The surface this antibody Fv covered was mostly helical: a spread of leucines and alanines with several arginines among them, crossed by two short loops. It belonged to a Ner winged helix-turn-helix DNA-binding domain-containing protein from Pseudomonadota.

Target: MRQHQRIKASLQLRGTSLSAIARQLEVRASTVTTVSQGLRRSERIESAIAGALGLAPRDLWPERYQQRTEGEAPQ

Starting Fv: VH: QVQLVQSGAEVKKPGASVKVSCKASGYTFTDTAMHWVRQAPGQGLEWMGYIWPLLGLTNYHQNFKDRVTMTRDTSISTAYMELSRLRSDDTAVYYCARQDLRKGYGNHFDPWGQGTTVTVSS VL: DIVMSQSPSSLSASVGDRVTITCKSSQSLYFSFTKKDALAWYQQKPGKSPKLLIYWASTRESGVPDRFSGSGSGTDFTLTISSLQPEDFATYYCQQTYAAETFGQGTKLEIK

Predicted complex (target, then binder):
């Protein structure tokens, strides 16, 4: 939850948003928000959010990546 | 060895478009973003935006949003930057640069391409 | 955009001199996720592309001589060359990587 607010703030500083990411991915904004909040898993959306910030997904959600699973397709 | 090799110099008239290519080798092209930075003669560096090749996600600086398009072809590990409605103050060297995620958080750039000179003149 | 102000704009120095280039940002560059300042330094020689020297304000890139050091935090940053060599005459740029990337205007270092 606190992480979600930091993600939103950091995206805004970079001139983008979860909404902009959703439009480019052609998914519902609520789906991207839910992933950012940690309430849903999607490698595709997690990679998009992290990539927009210059991070790997494990940098944003370390609990989700207790072991290195790089290249694993979660969905 | 990581390399970014850009297309050759271009001379354009005002109102035209230019498309610069950047071919990557020595790393997995889709792992990180490719940035575009330009440098007018005798001037500093100006960030234009990036593309993340995996999903084709882009983020453009506000000054370029309505004139720039960044694309990629993952089958040949190549990024493209197209700037439309060129004017004389678009004369610059255009660089591609890889975002280096292997060193943790940050959008610092390593390596850079060799640069592509675009000259816009009547 | 975060404004990056470099000082000085140009500098004349001799081989063996200690030189200091400063960079100030209009906002803090401290990123709490990494506990590091999102600030990089680049060297650019005429006709060449920029080369990364320092990232995270103070971490030297592999292969960069140890006479180059970065320091500072928050909004105030410094690049120091402890003993200037002939190959160090170039233009130096700071870059913030906290937000949409912006560069300082550059510092041209010339041989006296």
């Amino acid at each position: 939850m606190r992480q979600h607010q930091r993600i939103k703030a950091s995206l805004q500083l970079r001139g983008t948003s979860l909404s902009a990411i959703a439009r480019q991915l052609e998914v519902r904004a609520s789906t991207v928000t839910t992933v950012s909040q940690g309430l849903r898993r999607s490698e595709r959306i997690e990679s998009a959010i992290a990539g927009a910030l210059g991070l790997a997904p494990r940098d944003l959600w370390p609990e989700r990546y207790q072991q290195r699973t790089e290249g694993e397709a979660p969905q | 060895q990581v390399q970014l090799v850009q297309s050759g110099a271009e001379v354009k008239k005002p109102g035209a478009s230019v498309k610069v290519s950047c071919k990557a080798s020595g790393y997995t092209f889709t792992d990180t973003a490719m940035h575009w930075v330009r440098q007018a003669p005798g001037q500093g560096l100006e960030w234009m935006g990036y593309i993340w090749p995996l999903l084709g996600l882009t983020n453009y600086h506000q000054n370029f949003k309505d004139r720039v398009t960044m694309t990629r072809d993952t089958s040949i590990s190549t990024a493209y930057m197209e700037l439309s409605r060129l004017r004389s103050d678009d004369t610059a060297v255009y660089y591609c640069a890889r975002q280096d995620l292997r060193k943790g958080y940050g959008n610092h750039f390593d390596p850079w391409g060799q640069g592509t000179t675009v000259t816009v003149s009547s | 955009d975060i404004v990056m102000s470099q000082s000085p704009s140009s500098l004349s120095a001799s081989v063996g001199d200690r030189v200091t280039i400063t960079c100030k940002s209009s906002q803090s560059l401290y990123f709490s996720f990494t506990k590091k300042d999102a600030l990089a330094w680049y060297q650019q020689k005429p006709g060449k592309s920029p080369k990364l020297l320092i990232y995270w304000a103070s971490t030297r890139e592999s292969g960069v001589p140890d006479r180059f050091s970065g320091s500072g935090s928050g909004t105030d940053f410094t690049l120091t060359i402890s003993s200037l060599q002939p190959e160090d005459f170039a233009t130096y740029y700071c870059q913030q990587t906290y937000a949409a990337e912006t560069f300082g205007q550059g510092t041209k270092l010339e041989i006296k």

Every structure and every effect on binding here was computed, not measured. Numbering runs sequentially along each chain. Antibody residues are marked heavy or light, and all others are the target's.

Round 1 made the swap light Y98E, replacing a CDR-L3 tyrosine that rested on Leu13. The short version was better predicted binding, and this became the current lead. The glutamate only grazed Leu13 and Arg14, heavy Thr58 gained a hydrogen bond to Gln24, and light Glu101 lost its salt bridge to Arg14. Shedding the ring may have let the Fv settle differently.

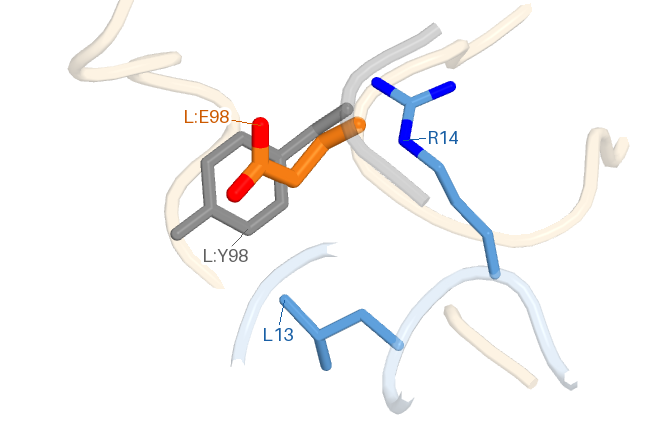
Light Y98E beside Leu13 and Arg14, with the old side chain gray, the new one orange and target residues blue. Each close-up shows one of several predicted models, with close polar atoms joined by dashes; the text counts only contacts that most of the models share.

Round 2 tried heavy Y50V, where the CDR-H2 tyrosine just brushed Ala52. The prediction placed it level with the current lead, which stayed. Valine made no steady target contact, so the ring had probably contributed little.

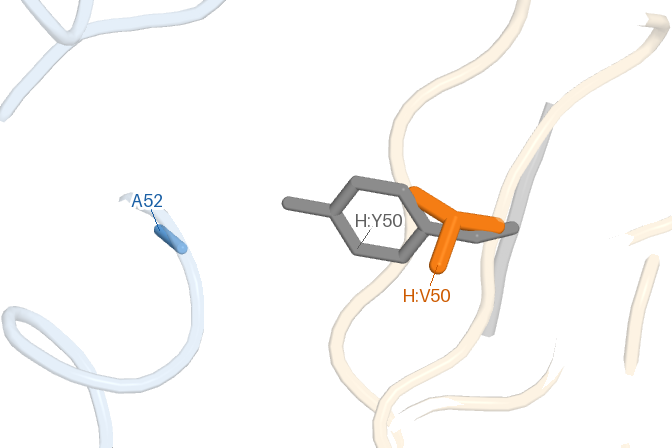
Heavy Y50V near Ala52.

Round 3 paired heavy W52L with heavy L55D in CDR-H2. The tryptophan had lain on Gly51, and the leucine against Leu25, Arg44 and Ala48. Predicted binding was far worse than the current lead's. No reliable pose emerged, though a short, charged side chain on that largely nonpolar patch was a plausible liability.

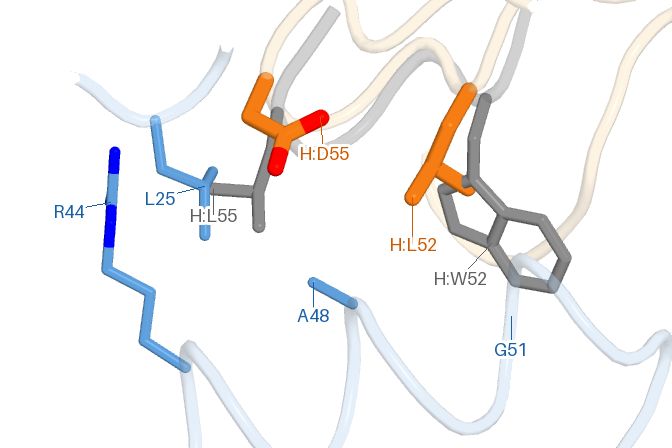
Heavy W52L and L55D laid onto the earlier design's pose, with Leu25, Arg44, Ala48 and Gly51.

Round 4 combined heavy Y105G and light K36R. The CDR-H3 tyrosine had skimmed target Gly54, Leu55 and Asp59, while the lysine had no steady partner. In short, binding was expected to improve, and both swaps were kept. Neither position changed its contacts, but light Phe31 now leaned on target Leu55. Removing the ring may have made room, although the two effects could not be separated.

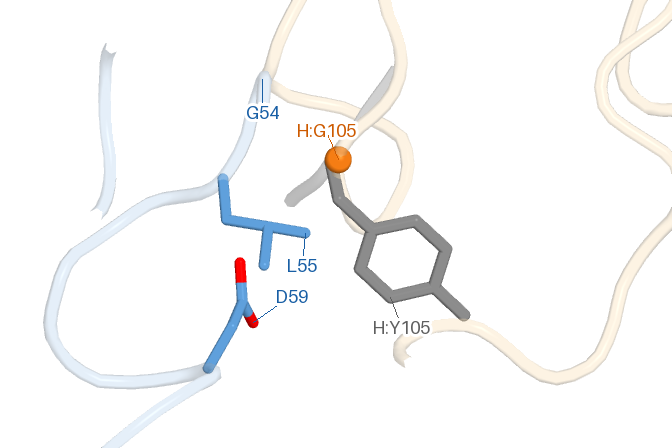
Heavy Y105G with target Gly54, Leu55 and Asp59.

In round 5, light A99G removed a methyl group from a residue lying against Leu13. The calculation put it level with the current lead, and it was set aside. Glycine made only glancing contact with Leu13 and Arg14, suggesting that the methyl was dispensable.

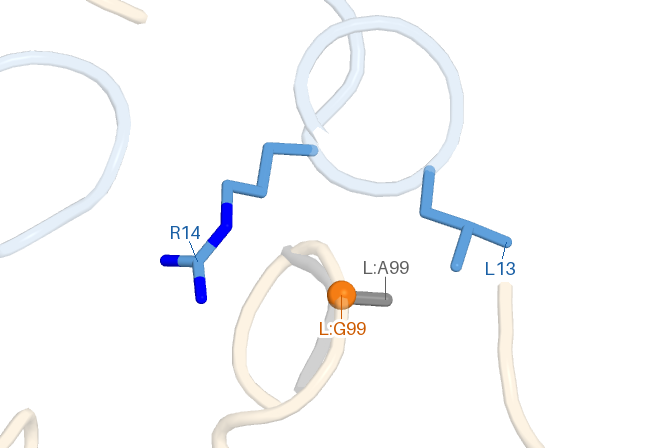
Light A99G beside Leu13 and Arg14.

Round 6 joined heavy W52L, over Gly51, to light A100P. That alanine had touched Arg14 and shared a backbone-to-backbone hydrogen bond with Leu13. Modelled binding fell far below the current lead's. The leucine still covered Gly51, but the backbone bond was gone. Proline has no amide hydrogen to donate, which made it the likelier culprit.

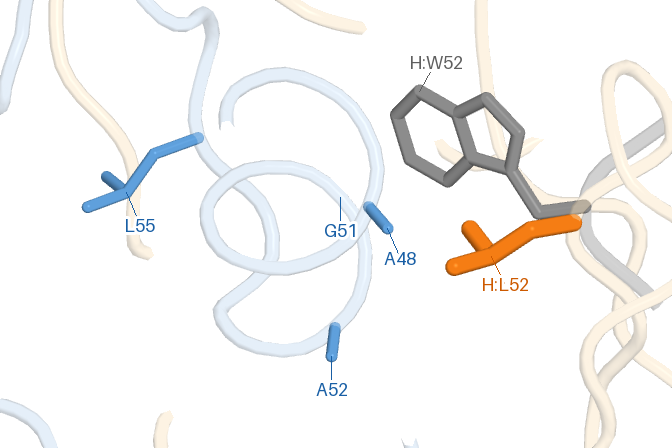
Heavy W52L among target Ala48, Gly51, Ala52 and Leu55.

Round 7 brought heavy G105M, at the fringe of target Gly54, Leu55 and Asp59, and light E98G, whose glutamate by now rested on Leu13. The upshot was much weaker predicted binding. The complex could not be modelled with confidence, so contacts offered no explanation.

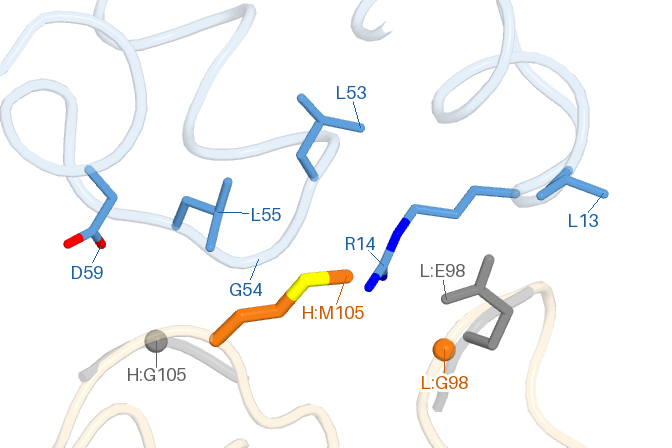
Heavy G105M and light E98G with target Leu13, Arg14, Leu53, Gly54, Leu55 and Asp59.

Round 8 made heavy L55E and heavy L57T. Both leucines had touched Leu25 and Ala48, the first also reaching Arg44 and the second Gln24. The prediction ranked the pair below the current lead. The glutamate kept Leu25 and formed a salt bridge with Arg44, but threonine retained only Gln24, and heavy Thr58 lost a hydrogen bond there. The new charge pair apparently could not repay the lost packing.

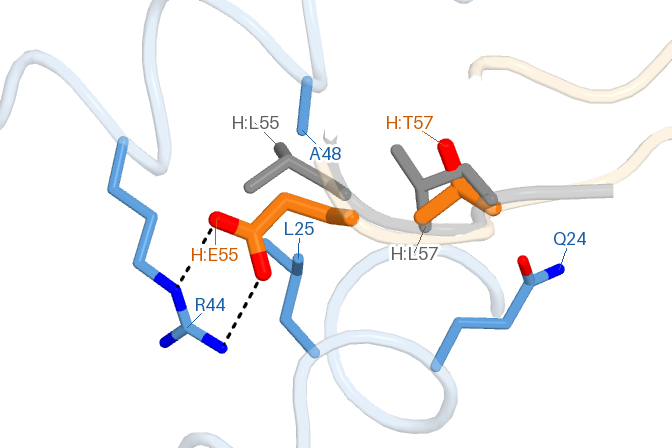
Heavy L55E and L57T against Gln24, Leu25, Arg44 and Ala48.

Round 9 tested light F31Q and light E98D, at residues that sat on target Leu55 and Leu13 respectively. Expected binding was far poorer than the current lead's. There was no trustworthy pose to inspect, but both swaps plausibly took cover away from a leucine.

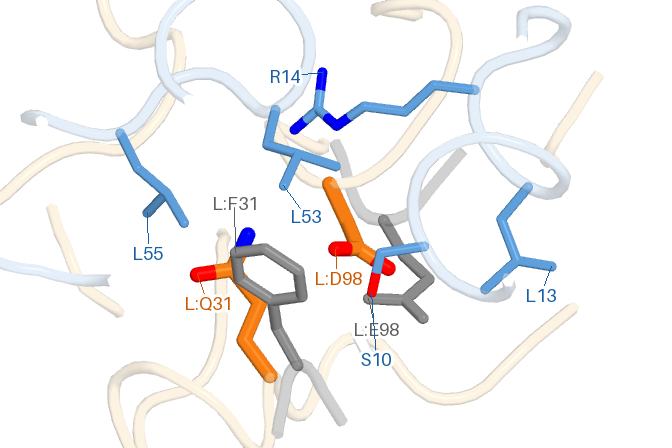
Light F31Q and E98D with target Ser10, Leu13, Arg14, Leu53 and Leu55.

Round 10 put heavy W52L together with light A99G, changing the residues on Gly51 and Leu13. The short version was a predicted gain in binding, and the pair entered the current lead. The leucine kept Gly51, heavy Leu57 reached Ile21, and light Ile2 in the framework met Leu13, though heavy Leu55 left Ala48. Since light A99G alone had been neutral, the gain pointed to the leucine, at least alongside that glycine. Its smaller bulk perhaps let its neighbours seat better.

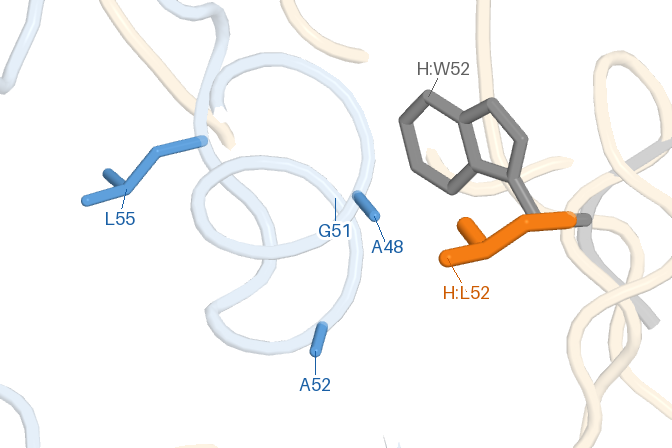
Heavy W52L facing target Ala48, Gly51, Ala52 and Leu55.

Round 11 tried heavy G105Y and light E98L. The glycine had hardly touched the target, whereas the glutamate lay on Leu13 and bonded to Arg14 through its backbone. The calculation placed the variant alongside the current lead, which was retained. Tyrosine settled on target Leu55 and Asp59, while leucine held Leu13 without the hydrogen bond. Either the charge was inessential or gains and losses cancelled.

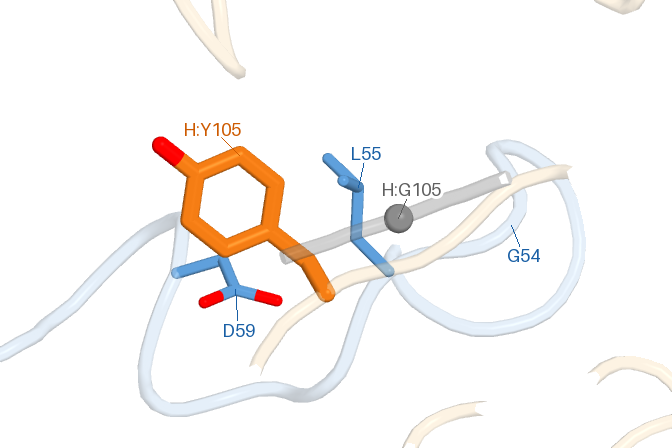
Heavy G105Y by target Gly54, Leu55 and Asp59.

In round 12, light E98Y and light A100P altered two residues that each engaged Leu13 and Arg14. Predicted binding was much worse than the current lead's. Some packing survived and light Glu101 regained its salt bridge, but both backbone hydrogen bonds vanished, as did the light Ile2 contact. The main-chain fit of CDR-L3 seemed to matter more than the charge pair.

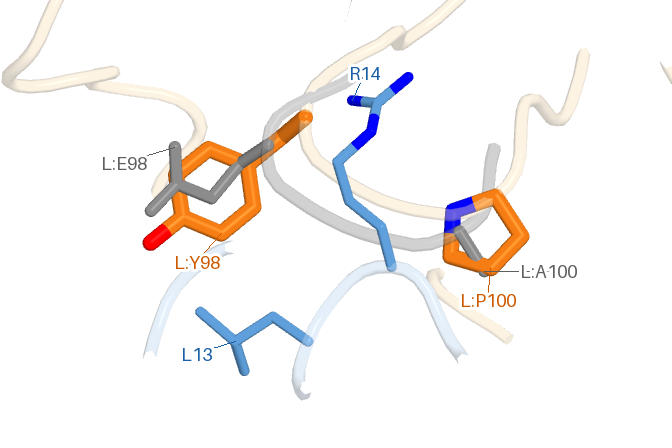
Light E98Y and A100P beside Leu13 and Arg14.

Round 13 combined heavy L57F, where leucine nestled against Ile21 and Leu25, with light G99R, where glycine skirted Leu13 and Arg14. Put briefly, modelled binding was far worse. No dependable pose came back. Both swaps added bulk, so crowding was a reasonable guess.

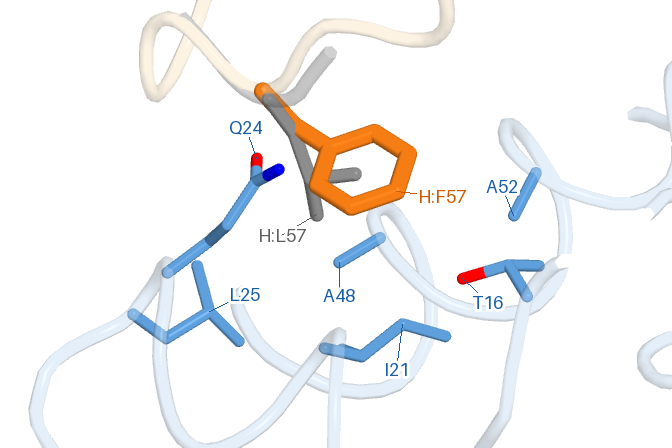
Heavy L57F with Thr16, Ile21, Gln24, Leu25, Ala48 and Ala52.

Round 14 made heavy L55D, at the contact with Leu25 and Arg44, and light E98Y, at the contact with Leu13 and Arg14. The prediction set it far beneath the current lead. Aspartate formed a salt bridge with Arg44, but heavy Leu57 slipped off Leu25, the tyrosine lacked the bond to Arg14, and light Ser32 lost a hydrogen bond to Arg6. Both chains appeared to have been unsettled.

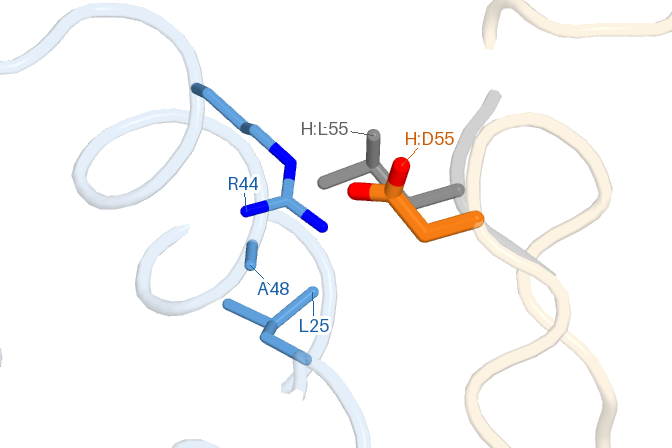
Heavy L55D near Leu25, Arg44 and Ala48.

Round 15 paired heavy L57W with heavy N59L. The leucine had covered Ile21 and Leu25, and the asparagine had hydrogen-bonded to the Arg14 backbone. Computed binding was far weaker than the current lead's. Tryptophan met Ile21, Gln24 and Ala52 but missed Leu25, and heavy Leu55 shifted off Leu25 too. Heavy Leu59 touched Arg14 and Thr16, but its side chain could not hydrogen-bond. Either loss could have been costly.

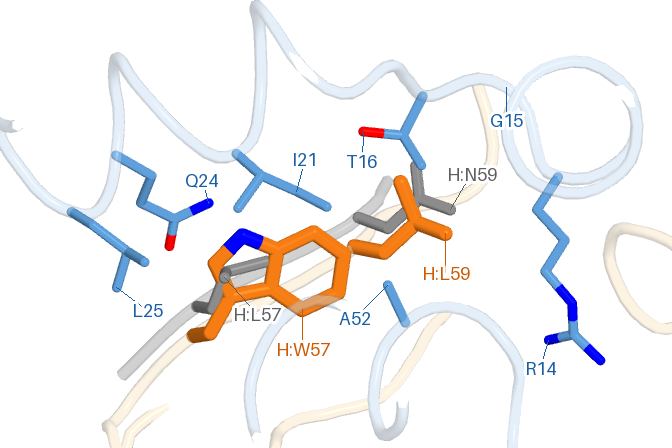
Heavy L57W and N59L with Arg14, Thr16, Ile21, Gln24, Leu25 and Ala52.

Round 16 introduced heavy L55E and light E101P. The leucine had rested on Leu25 and Arg44, while the outgoing glutamate scarcely reached Arg14. The upshot was better predicted binding, and both swaps were carried forward. Heavy Glu55 lay along Leu25, Ser47 and Ala48, hydrogen-bonding to Ser47 and the Ala48 backbone. Glutamate was presumably long enough to pack with its stem and bond with its tip. The proline made no steady contact but may have stiffened CDR-L3, so neither swap could claim the credit alone.

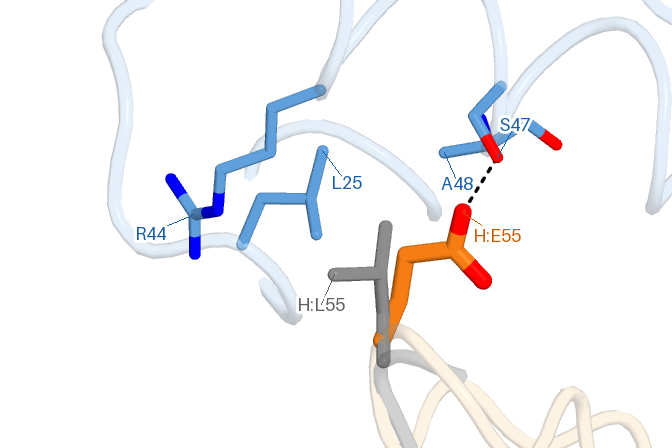
Heavy L55E against Leu25, Arg44, Ser47 and Ala48.

Round 17 tried heavy L101Y, at a CDR-H3 leucine touching target Leu55 and Ala56. The calculation left it even with the current lead, and it was not adopted. Tyrosine kept both contacts and added Gly54, so this spot seemed to accept a ring without rewarding it.

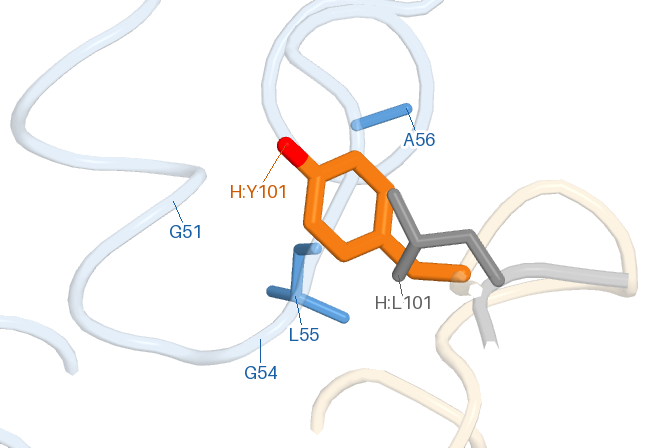
Heavy L101Y with target Gly51, Gly54, Leu55 and Ala56.

Round 18 made light R36K and light E98Y. The arginine had no steady partner, while the glutamate engaged Leu13 and Arg14. Predicted binding was far worse than the current lead's. Lysine likewise stayed clear of the target. Tyrosine kept Leu13 but lost the backbone bond to Arg14, and despite gains elsewhere, light Ile2, light Phe31 and heavy Leu57 each gave up packing. Given round 1, the tyrosine was the stronger suspect.

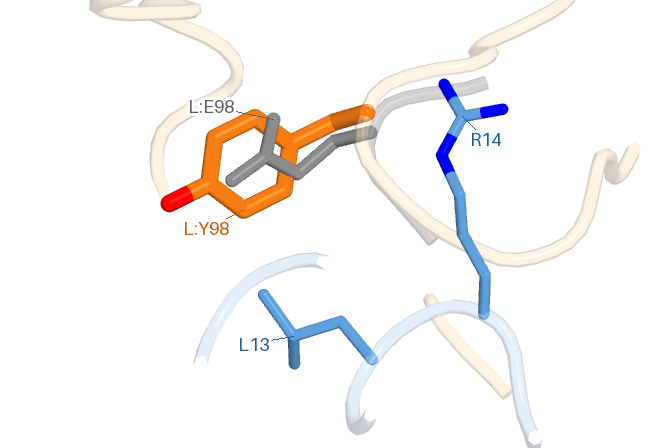
Light E98Y beside Leu13 and Arg14.

The best design overall came from round 16 and was predicted to bind far better than the start, with a confidently modelled interface. It carried heavy W52L, L55E and Y105G, and light K36R, Y98E, A99G and E101P.

Final Fv: VH: QVQLVQSGAEVKKPGASVKVSCKASGYTFTDTAMHWVRQAPGQGLEWMGYILPLEGLTNYHQNFKDRVTMTRDTSISTAYMELSRLRSDDTAVYYCARQDLRKGGGNHFDPWGQGTTVTVSS VL: DIVMSQSPSSLSASVGDRVTITCKSSQSLYFSFTKRDALAWYQQKPGKSPKLLIYWASTRESGVPDRFSGSGSGTDFTLTISSLQPEDFATYYCQQTEGAPTFGQGTKLEIK

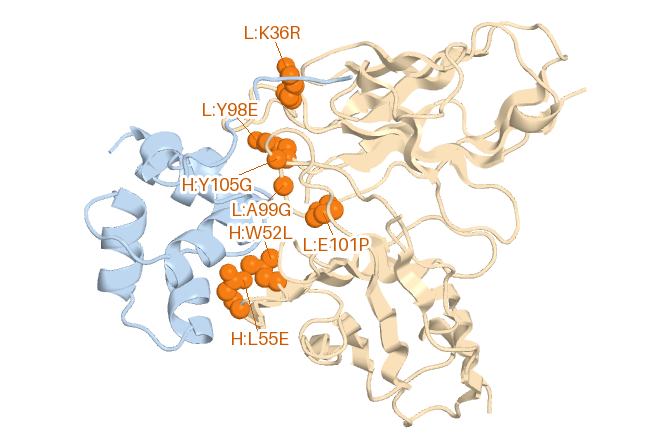
The final complex, with the target pale blue, the binder pale orange and side chains that differ from the start as orange spheres.

On the light chain, the predictions favored a CDR-L3 that gripped Leu13 and Arg14 through the backbones of light Thr97, Glu98 and Ala100, with a small residue at light 99. Glutamate was the best-supported choice at light 98, though leucine was tolerated in one pairing. Light Phe31 and Phe33 supplied aromatic cover around target Leu55, while light Ser32 bonded to Arg6.

On the heavy chain, they favored medium-sized nonpolar side chains, with heavy Leu52 over Ala48 and Gly51 and heavy Leu57 on Ile21 and Leu25. Hydrogen bonds from heavy Glu55, Thr58 and Asn59 flanked these, and heavy 101 took leucine or tyrosine. The things to avoid, judged mostly from paired swaps, were tyrosine or very short residues at light 98, arginine at light 99, proline at light 100, aspartate at heavy 55, and aromatics or threonine at heavy 57. Added salt bridges to Arg14 or Arg44 never rescued a variant that had lost packing and hydrogen bonds.